Interviewer: The target is a DUF4258 domain-containing protein from Clostridiaceae: MIEQLAEKMIRKKINEGDFDVTEHAMARMTERKIDFNKVLDCIIKGKTVEFQTDRRINDIKVLFQEATDKKPEIYTVVAALDTPLIITVCRTKEEVWECIDNVLQRRERYKR

The starting nanobody, numbered sequentially along its chain, is: AVQLQASGGGFVQPGGSLRLSCAASGFAIRFYGMGWFRQAPGKEREFVSAINKTGRSPYYADSVKGRFTISRDNSKNTVYLQMNSLRAEDTATYYCAASPGSSATSESAYWYWGQGTQVTVSS

The predicted pose of the binder on its target:
């Protein structure tokens, strides 16, 4: 419910250009040769695969997998601030994530 | 193809004004912070100005504050640099650049670069 509202707000504001990107996320994109357009498509067109919520401080992070008909290779982590913040970009690791019907699911041993 | 095309440079007397334009193609500037850098012959390229994605947080090098104004028109996919009270020291090739980040003053934060436009300020 609150996570779904955060997801919608992030997608809307990212598409409008009302967002920021951390130095960490920029470094990750450079190191891993991930095009920024793939990161944007991940958020705007991709599927939400996970919420990381700390209700004590109203901290909501949303993980978006890339939009693809194949196995997703990247996901993007966005903090649901008033100005959404792209925190990092990750390549999927098979040891951490499994893919069911083109949707990433975190494997049980790595669940939080 | 991604391209940034800077224009509007020229020859001007001290105290004069010029307006630089930088038109982007192949990407939408609303997703990027935009900046201007300049390089005089024999010198390192230096930061001039930057503006965030929404256009509400312009930032300037000390040497140009109060004389230069950066702006953007996302609907025209264009960023501008209005240069007033020009001095001989402003003579340089001016480059526009785009960054996924918003408030970058470092060249390394900028991913796309224009080819530059020459500004010459001389009596």
């Amino acid at each position: 419910m609150i996570e779904q509202l955060a997801e919608k707000m992030i997608r809307k504001k990212i598409n409008e250009g009302d967002f920021d990107v951390t130095e960490h996320a920029m470094a990750r994109m450079t190191e891993r040769k991930i095009d920024f357009n793939k990161v944007l498509d991940c958020i705007i067109k991709g599927k939400t695969v996970e919420f990381q919520t700390d209700r004590r401080i109203n901290d909501i992070k949303v993980l978006f997998q890339e939009a693809t008909d194949k196995k997703p290779e990247i996901y993007t982590v966005v903090a649901a601030l008033d100005t959404p913040l792209i925190i990092t970009v990750c390549r999927t690791k098979e040891e951490v994530w499994e893919c069911i019907d083109n949707v990433l699911q975190r494997r049980e041993r790595y669940k939080r | 193809a991604v391209q940034l095309q800077a224009s509007g440079g020229g020859f001007v007397q001290p105290g004069g004004s010029l307006r630089l334009s930088c038109a982007a193609s192949g990407f939408a500037i609303r997703f990027y912070g935009m900046g201007w850098f300049r390089q005089a012959p024999g010198k390192e390229r230096e930061f001039v100005s930057a503006i965030n994605k929404t256009g509400r947080s312009p930032y300037y090098a000390d040497s140009v504050k109060g004389r230069f104004t950066i702006s953007r028109d996302n609907s025209k996919n264009t960023v501008y640099l209005q240069m007033n009270s020009l001095r001989a020291e402003d003579t340089a090739t001016y480059y526009c650049a785009a960054s996924p980040g918003s408030s970058a003053t470092s060249e390394s934060a900028y991913w796309y670069w224009g080819q530059g436009t020459q500004v010459t300020v001389s009596s």

Designer: All structures and outcomes here are computed predictions, and none has been confirmed by experiment.

Interviewer: What does G101R, in the binder's CDR3, do?

Designer: It is predicted to be beneficial. Glycine only grazes the target's Asp20, Val21 and Met26, whereas arginine lies against Val21, Glu23 and Met26 and hydrogen-bonds to the Val21 backbone. Binder Trp111 also gains contact with target Met26, though binder Ser102 loses a hydrogen bond to target Asp20. A side chain here probably fills space that glycine leaves empty. The edit is carried forward.

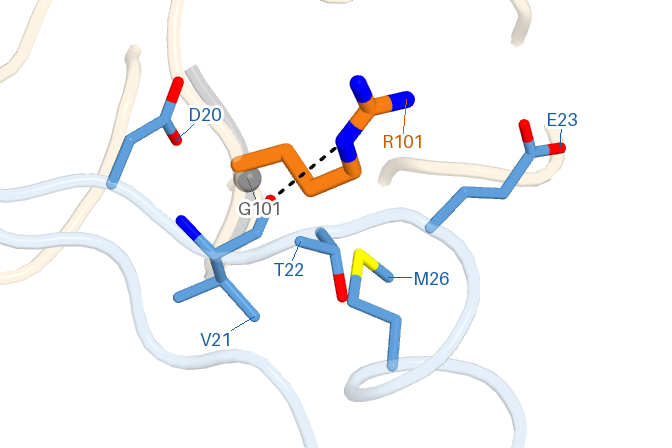
G101R is shown with the old side chain in gray, the new one in orange, and target Asp20, Val21, Thr22, Glu23 and Met26 in blue. Only one of the repeated predictions is pictured each time, with dashes for its possible hydrogen bonds; some don't hold up in repeat predictions, and the text doesn't count them.

Interviewer: And E107P, further along that loop?

Designer: The modelled interface is essentially unchanged. Neither glutamate nor proline keeps a steady contact with the target, which may be why such different residues are tolerated. The binder keeps Glu107.

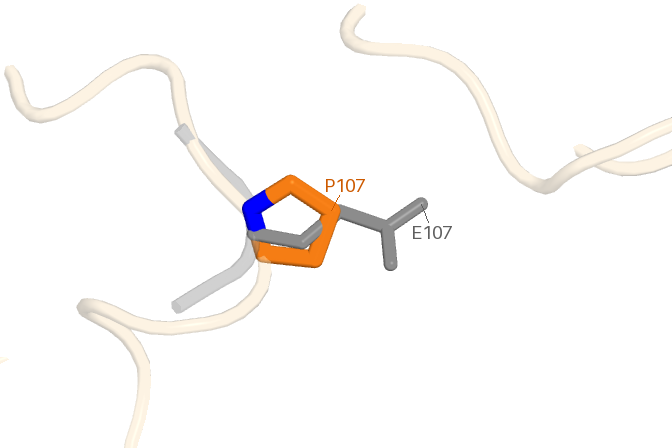
E107P is shown with no target residue near enough to draw.

Interviewer: How about K53M in CDR2 with A109W in CDR3?

Designer: Together they are predicted to be strongly deleterious. Binder Lys53 rests against target Gly17 and Phe19 and forms a salt bridge with Asp20, while binder Ala109 just brushes target Met26. The variant cannot be placed reliably on the target, so there are no new contacts to compare. The lost charge, the added bulk or both could be responsible. Neither edit is kept.

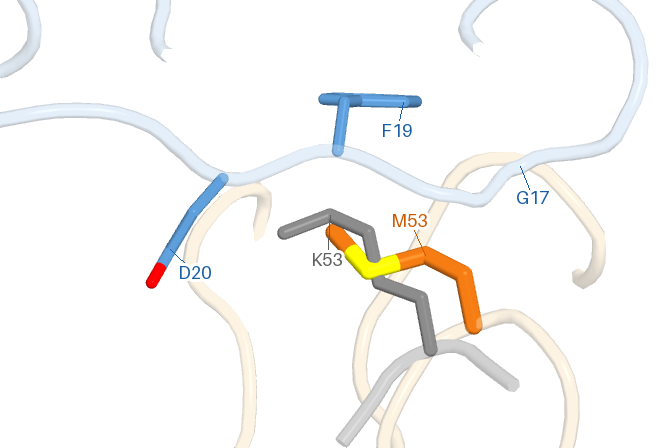
K53M is shown beside target Gly17, Phe19 and Asp20.

Interviewer: What happens with F31Y in CDR1 and R101Y in CDR3?

Designer: The modelled interface deteriorates sharply. Binder Phe31 sits against the target's Asn15, Phe19, Leu40 and Ile44, and tyrosine keeps those contacts while adding a hydrogen bond to Asn15. Binder Tyr101 covers much the same surface as arginine, plus target Thr22, but bonds to the backbone of Glu23 instead of Val21. Other hydrogen bonds appear elsewhere, while binder Lys53 and Ser102 lose their bonds to target Asp20.

A hydroxyl may be unwelcome in a largely hydrophobic patch, but the contacts do not clearly explain so large a drop or single out either edit. Both are discarded.

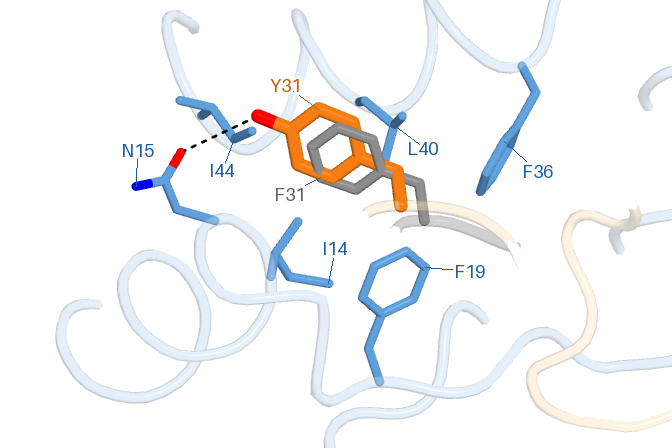
F31Y is shown among target Ile14, Asn15, Phe19, Phe36, Leu40 and Ile44.

Interviewer: And F31K, paired with R56N in CDR2?

Designer: That variant is predicted to be deleterious. Binder Lys31 still reaches target Asn15, Phe19 and Leu40, but no longer Ile44. Binder Arg56 has a salt bridge to target Asp18, and asparagine there makes no lasting contact. Putting a charge beside hydrophobic residues and removing an ion pair are both plausible costs. The best design so far still carries only G101R.

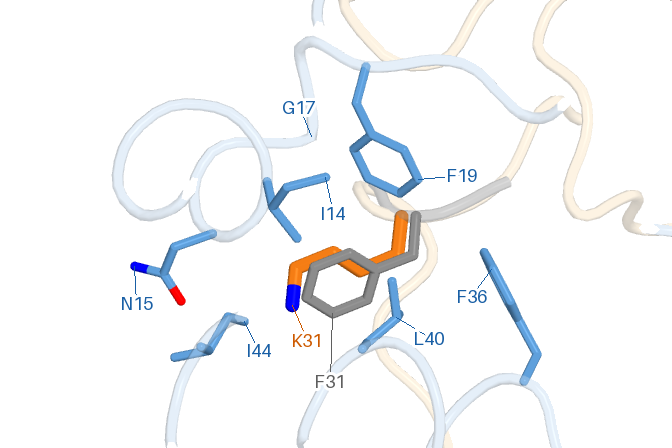
F31K is shown with target residues including Asn15, Phe19, Leu40 and Ile44.

Interviewer: What about P58T in CDR2 together with A109Q?

Designer: The modelled interface improves. Binder position 58 has no steady target contact as either proline or threonine. Binder Gln109 reaches further than alanine and hydrogen-bonds to target Glu23, although the salt bridge from binder Lys53 to target Asp20 is lost. The new bond could explain the gain, but so could a change in the loop once proline is gone. Both edits are carried forward.

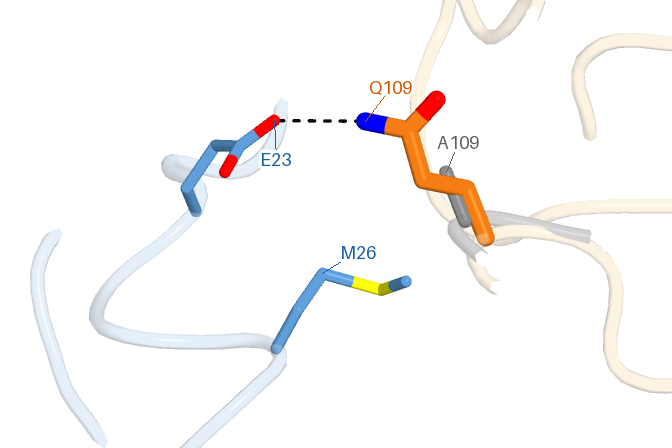
A109Q is shown next to target Glu23 and Met26.

Interviewer: How does R30S, in CDR1, fare?

Designer: It is predicted to be deleterious. Binder Arg30 hydrogen-bonds to the backbone of target Asn15, whereas serine makes only a glancing contact with target Gly17. Serine is probably too short to span the gap, so arginine stays.

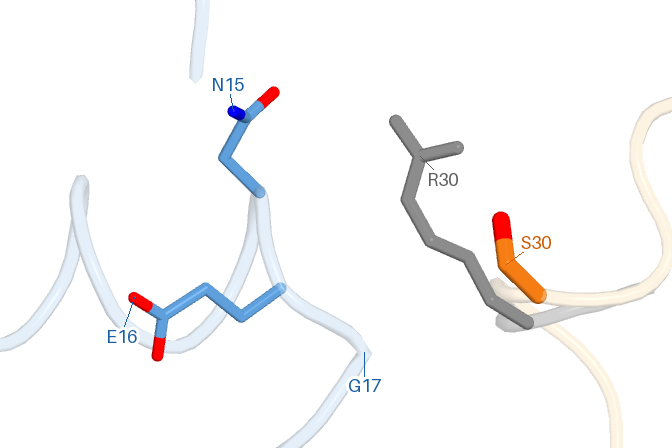
R30S is shown near target Asn15, Glu16 and Gly17.

Interviewer: What comes of combining F31V with S102V, in CDR3?

Designer: The modelled interface deteriorates severely. The edits replace the binder's Phe31 ring, which covers the patch around target Phe19, and binder Ser102, which has a backbone hydrogen bond with target Asp20. No dependable arrangement of the complex emerges afterwards. Valine may be too small for the patch, or its branching may strain CDR3, but this variant cannot separate the two. It is set aside.

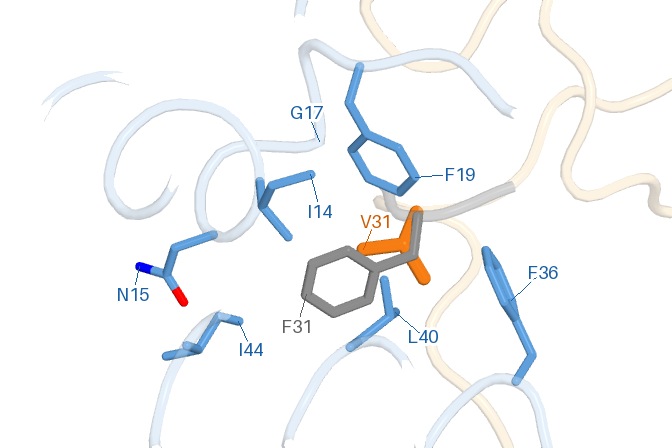
F31V is shown with target residues including Asn15, Phe19, Leu40 and Ile44.

Interviewer: And R30Q along with T54R, in CDR2?

Designer: The pair is predicted to be deleterious. Binder Gln30 preserves the hydrogen bond to the backbone of target Asn15. Binder Arg54 touches target Asp18, as threonine does, and adds a salt bridge to it, while binder Tyr32 gains a hydrogen bond to target Asn37. These contacts look favorable and do not explain the result. The binder retains Arg30 and Thr54.

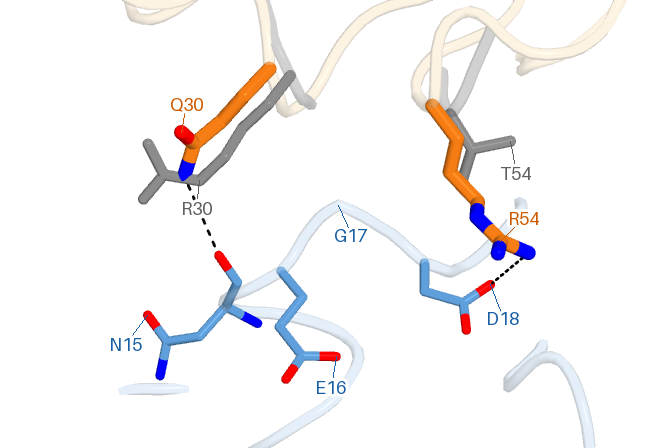
R30Q and T54R are shown alongside target Asn15, Glu16, Gly17 and Asp18.

Interviewer: What does S102N do by itself?

Designer: It improves the modelled interface. Asparagine keeps serine's backbone hydrogen bond with target Asp20, settles against that residue and adds a hydrogen bond to the backbone of target Phe19. Binder Lys53 regains its salt bridge to target Asp20, and binder Trp111 gains contact with target Phe36. A somewhat larger side chain seems to fit this target loop more closely. S102N joins the best design so far.

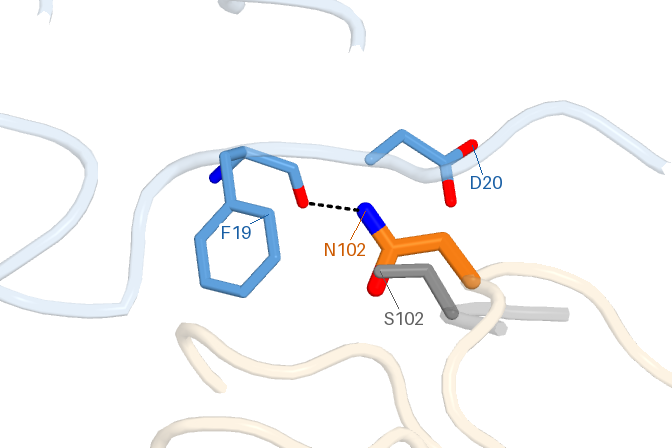
S102N is shown beside target Phe19 and Asp20.

Interviewer: How about Y32D in CDR1 with R101K?

Designer: This combination is predicted to be deleterious. Binder Tyr32 leans on target Phe36, which aspartate hardly reaches, and binder Trp111 loses its contact with that ring too. Binder Lys101 stays against target Glu23 and Met26, but lacks arginine's contacts with Val21 and its salt bridge to Glu23. Poorer coverage of either hydrophobic residue, Phe36 or Val21, could be the cause. Neither edit is retained.

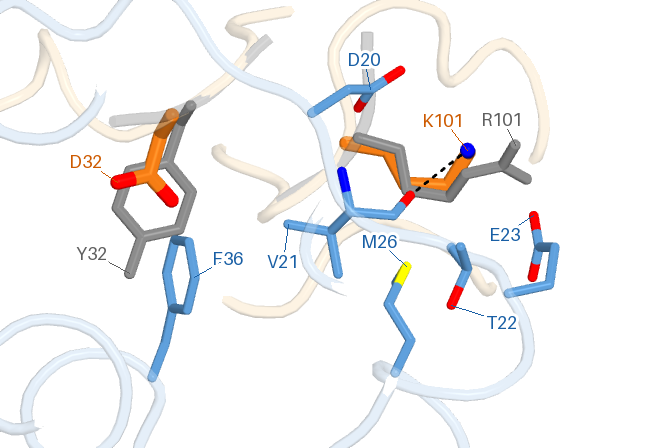
Y32D and R101K are shown with target residues including Val21, Glu23, Met26 and Phe36.

Interviewer: What is the effect of Q109I?

Designer: It is predicted to be neutral. In the best design so far, binder Gln109 now only skims target Glu23 and Met26. Isoleucine sits more fully against Met26, while binder Trp111 loses contact with target Phe36. A polar side chain therefore seems unnecessary at position 109, but with no clear gain, glutamine stays.

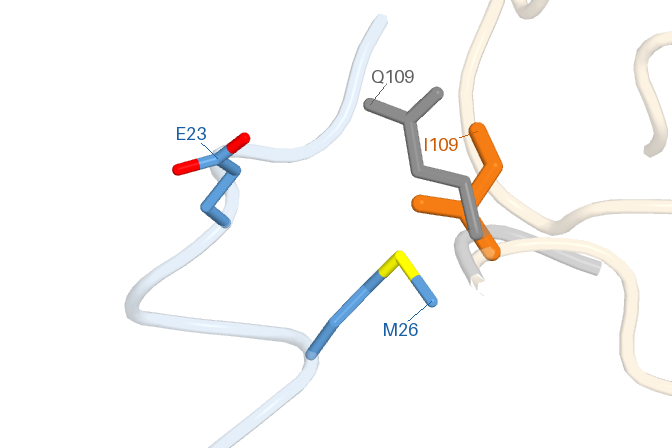
Q109I is shown next to target Glu23 and Met26.

Interviewer: And R101L alone?

Designer: The modelled interface holds about level. Leucine gives up arginine's hydrogen bond to the target's Val21 backbone and its salt bridge to Glu23, yet still covers Val21, Glu23 and Met26. Nearby, binder Lys53 loses its bonds to target Phe19 and Asp20. This suggests that filling the space at position 101 matters more than carrying a charge. Arginine remains in place.

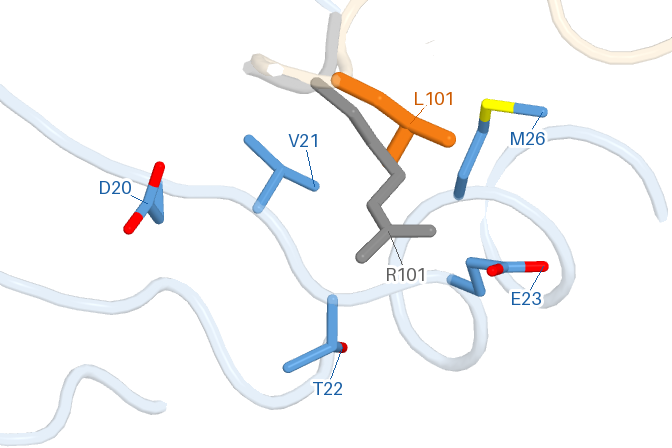
R101L is shown against target Asp20, Val21, Thr22, Glu23 and Met26.

Interviewer: Returning to CDR2, what about K53N?

Designer: It is predicted to be strongly deleterious. Binder Lys53 lies along target Gly17 and Phe19, hydrogen-bonds to the Phe19 backbone and pairs with Asp20. Asparagine bonds to the backbones of Gly17 and Phe19 but loses both the close fit and the salt bridge, and binder Arg101 no longer rests on target Val21. Backbone hydrogen bonds apparently cannot replace a long, positively charged side chain here, so the edit is dropped.

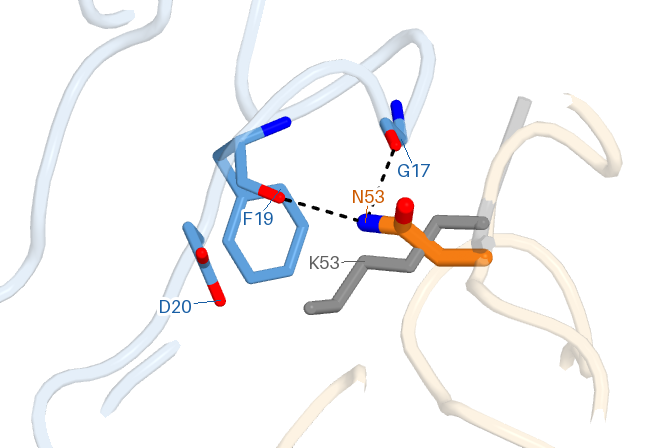
K53N is shown beside target Gly17, Phe19 and Asp20.

Interviewer: And K53Y at the same position?

Designer: Here too the modelled interface deteriorates sharply. Tyrosine stays against target Gly17 and Phe19 but makes neither of lysine's polar bonds. Binder Thr54 and Arg56 also lose hold of target Asp18, although CDR3 gains some polar contacts. Since other variants lose the Lys53 salt bridge without a predicted penalty, lysine's advantage probably lies in its slim shape, reach and charge together. Lysine stays.

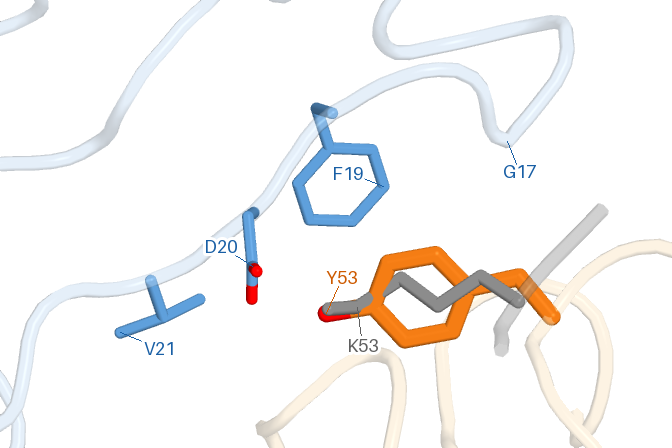
K53Y is shown with target Gly17, Phe19, Asp20 and Val21.

Interviewer: What happens with P100A and N102H, both in CDR3?

Designer: They are predicted to be deleterious together. Binder Ala100 touches target Met26 and Phe36, as proline does. Binder His102 lies against target Phe19 and Asp20, keeping the backbone bond with Asp20 but not the bond to Phe19. Between them, binder Arg101 lifts off target Val21 and Glu23 and pairs with Asp20 in place of binder Lys53. The loop may shift because it loses proline's rigidity or must accommodate histidine. Neither edit is kept.

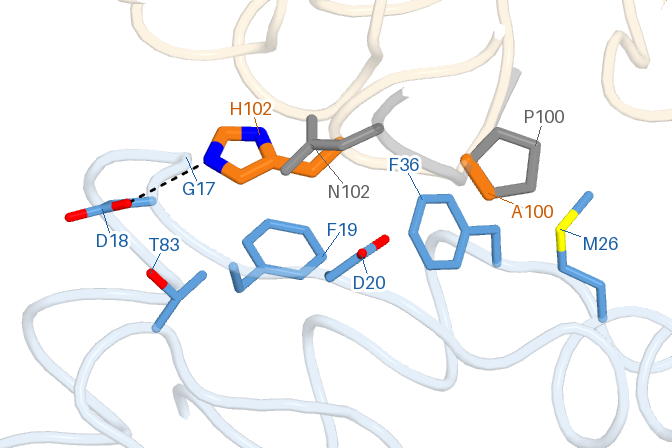
P100A and N102H are shown with target residues including Phe19, Asp20, Met26 and Phe36.

Interviewer: How does N102M compare with the best design so far?

Designer: It is predicted to be neutral. Methionine loses asparagine's hydrogen bond to target Phe19, but keeps the backbone bond with Asp20 and spreads across Asp18, Phe19 and Asp20. Binder Arg101 again replaces Lys53 as the salt-bridge partner of target Asp20. Broader surface contact may make up for the missing hydrogen bond. The binder keeps Asn102.

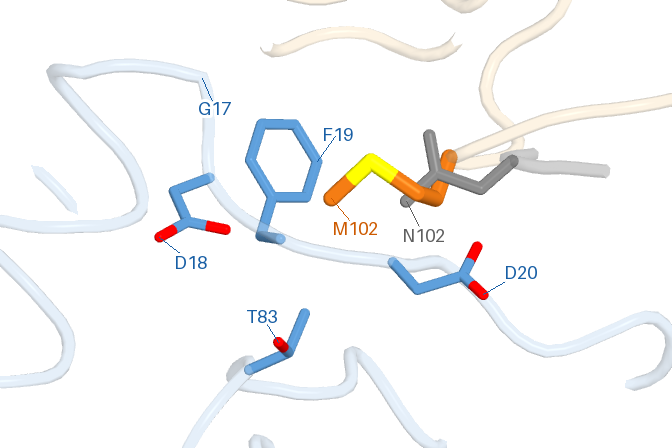
N102M is shown near target Gly17, Asp18, Phe19, Asp20 and Thr83.

Interviewer: What about W111I, in CDR3?

Designer: The modelled interface fares about the same. Binder Trp111 contacts target Met26, Met29 and Phe36, whereas isoleucine only brushes Met26. The contacts do not explain why that loss costs so little. Tryptophan is retained.

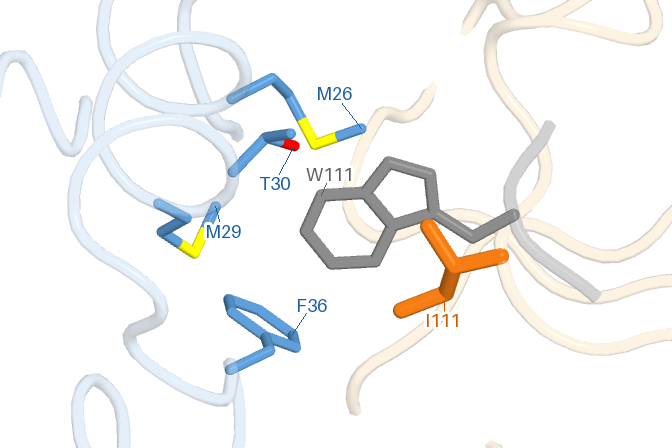
W111I is shown beside target Met26, Met29, Thr30 and Phe36.

Interviewer: Which design comes out best overall?

Designer: The one carrying P58T, G101R, S102N and A109Q. Its interface is modelled with confidence and is predicted to be far better than that of the starting design. Its sequence is: AVQLQASGGGFVQPGGSLRLSCAASGFAIRFYGMGWFRQAPGKEREFVSAINKTGRSTYYADSVKGRFTISRDNSKNTVYLQMNSLRAEDTATYYCAASPRNSATSESQYWYWGQGTQVTVSS

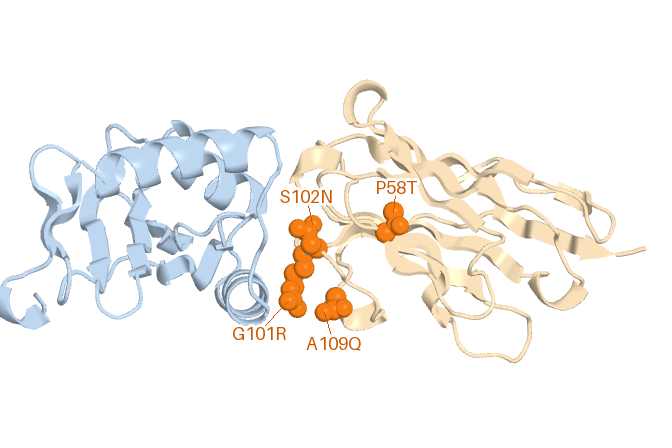
The whole final complex is shown with the target in pale blue, the binder in pale orange and the side chains that differ from the start as orange spheres.

Interviewer: So what does this target want from a binder?

Designer: The predictions favor a close fit along the target's loop from Gly17 to Val21. The clearest preference is for lysine at binder position 53, where asparagine and tyrosine are each strongly deleterious in the models. Binder position 102 does better with asparagine than serine, and methionine serves about as well. Binder Thr54 and Arg56 meet target Asp18, though neither is varied alone. Binder position 101 favors a side chain that covers target Val21, Glu23 and Met26, as both arginine and leucine do.

On the neighboring helices, the predictions favor binder Arg30 over serine for reaching the backbone of target Asn15. They also favor keeping binder Phe31 in the hydrophobic patch around target Phe19 and Leu40, and binder Tyr32 and Pro100 against target Phe36, though that evidence comes only from paired edits. Binder positions 107, 109 and 111 each tolerate the single edit made there.

The predictions argue against replacing the binder's Lys53, shortening Arg30 to serine, or trading the CDR1 aromatics for smaller or more polar residues. They also caution against trusting an extra hydrogen bond or salt bridge, since several variants gain one while the modelled interface deteriorates.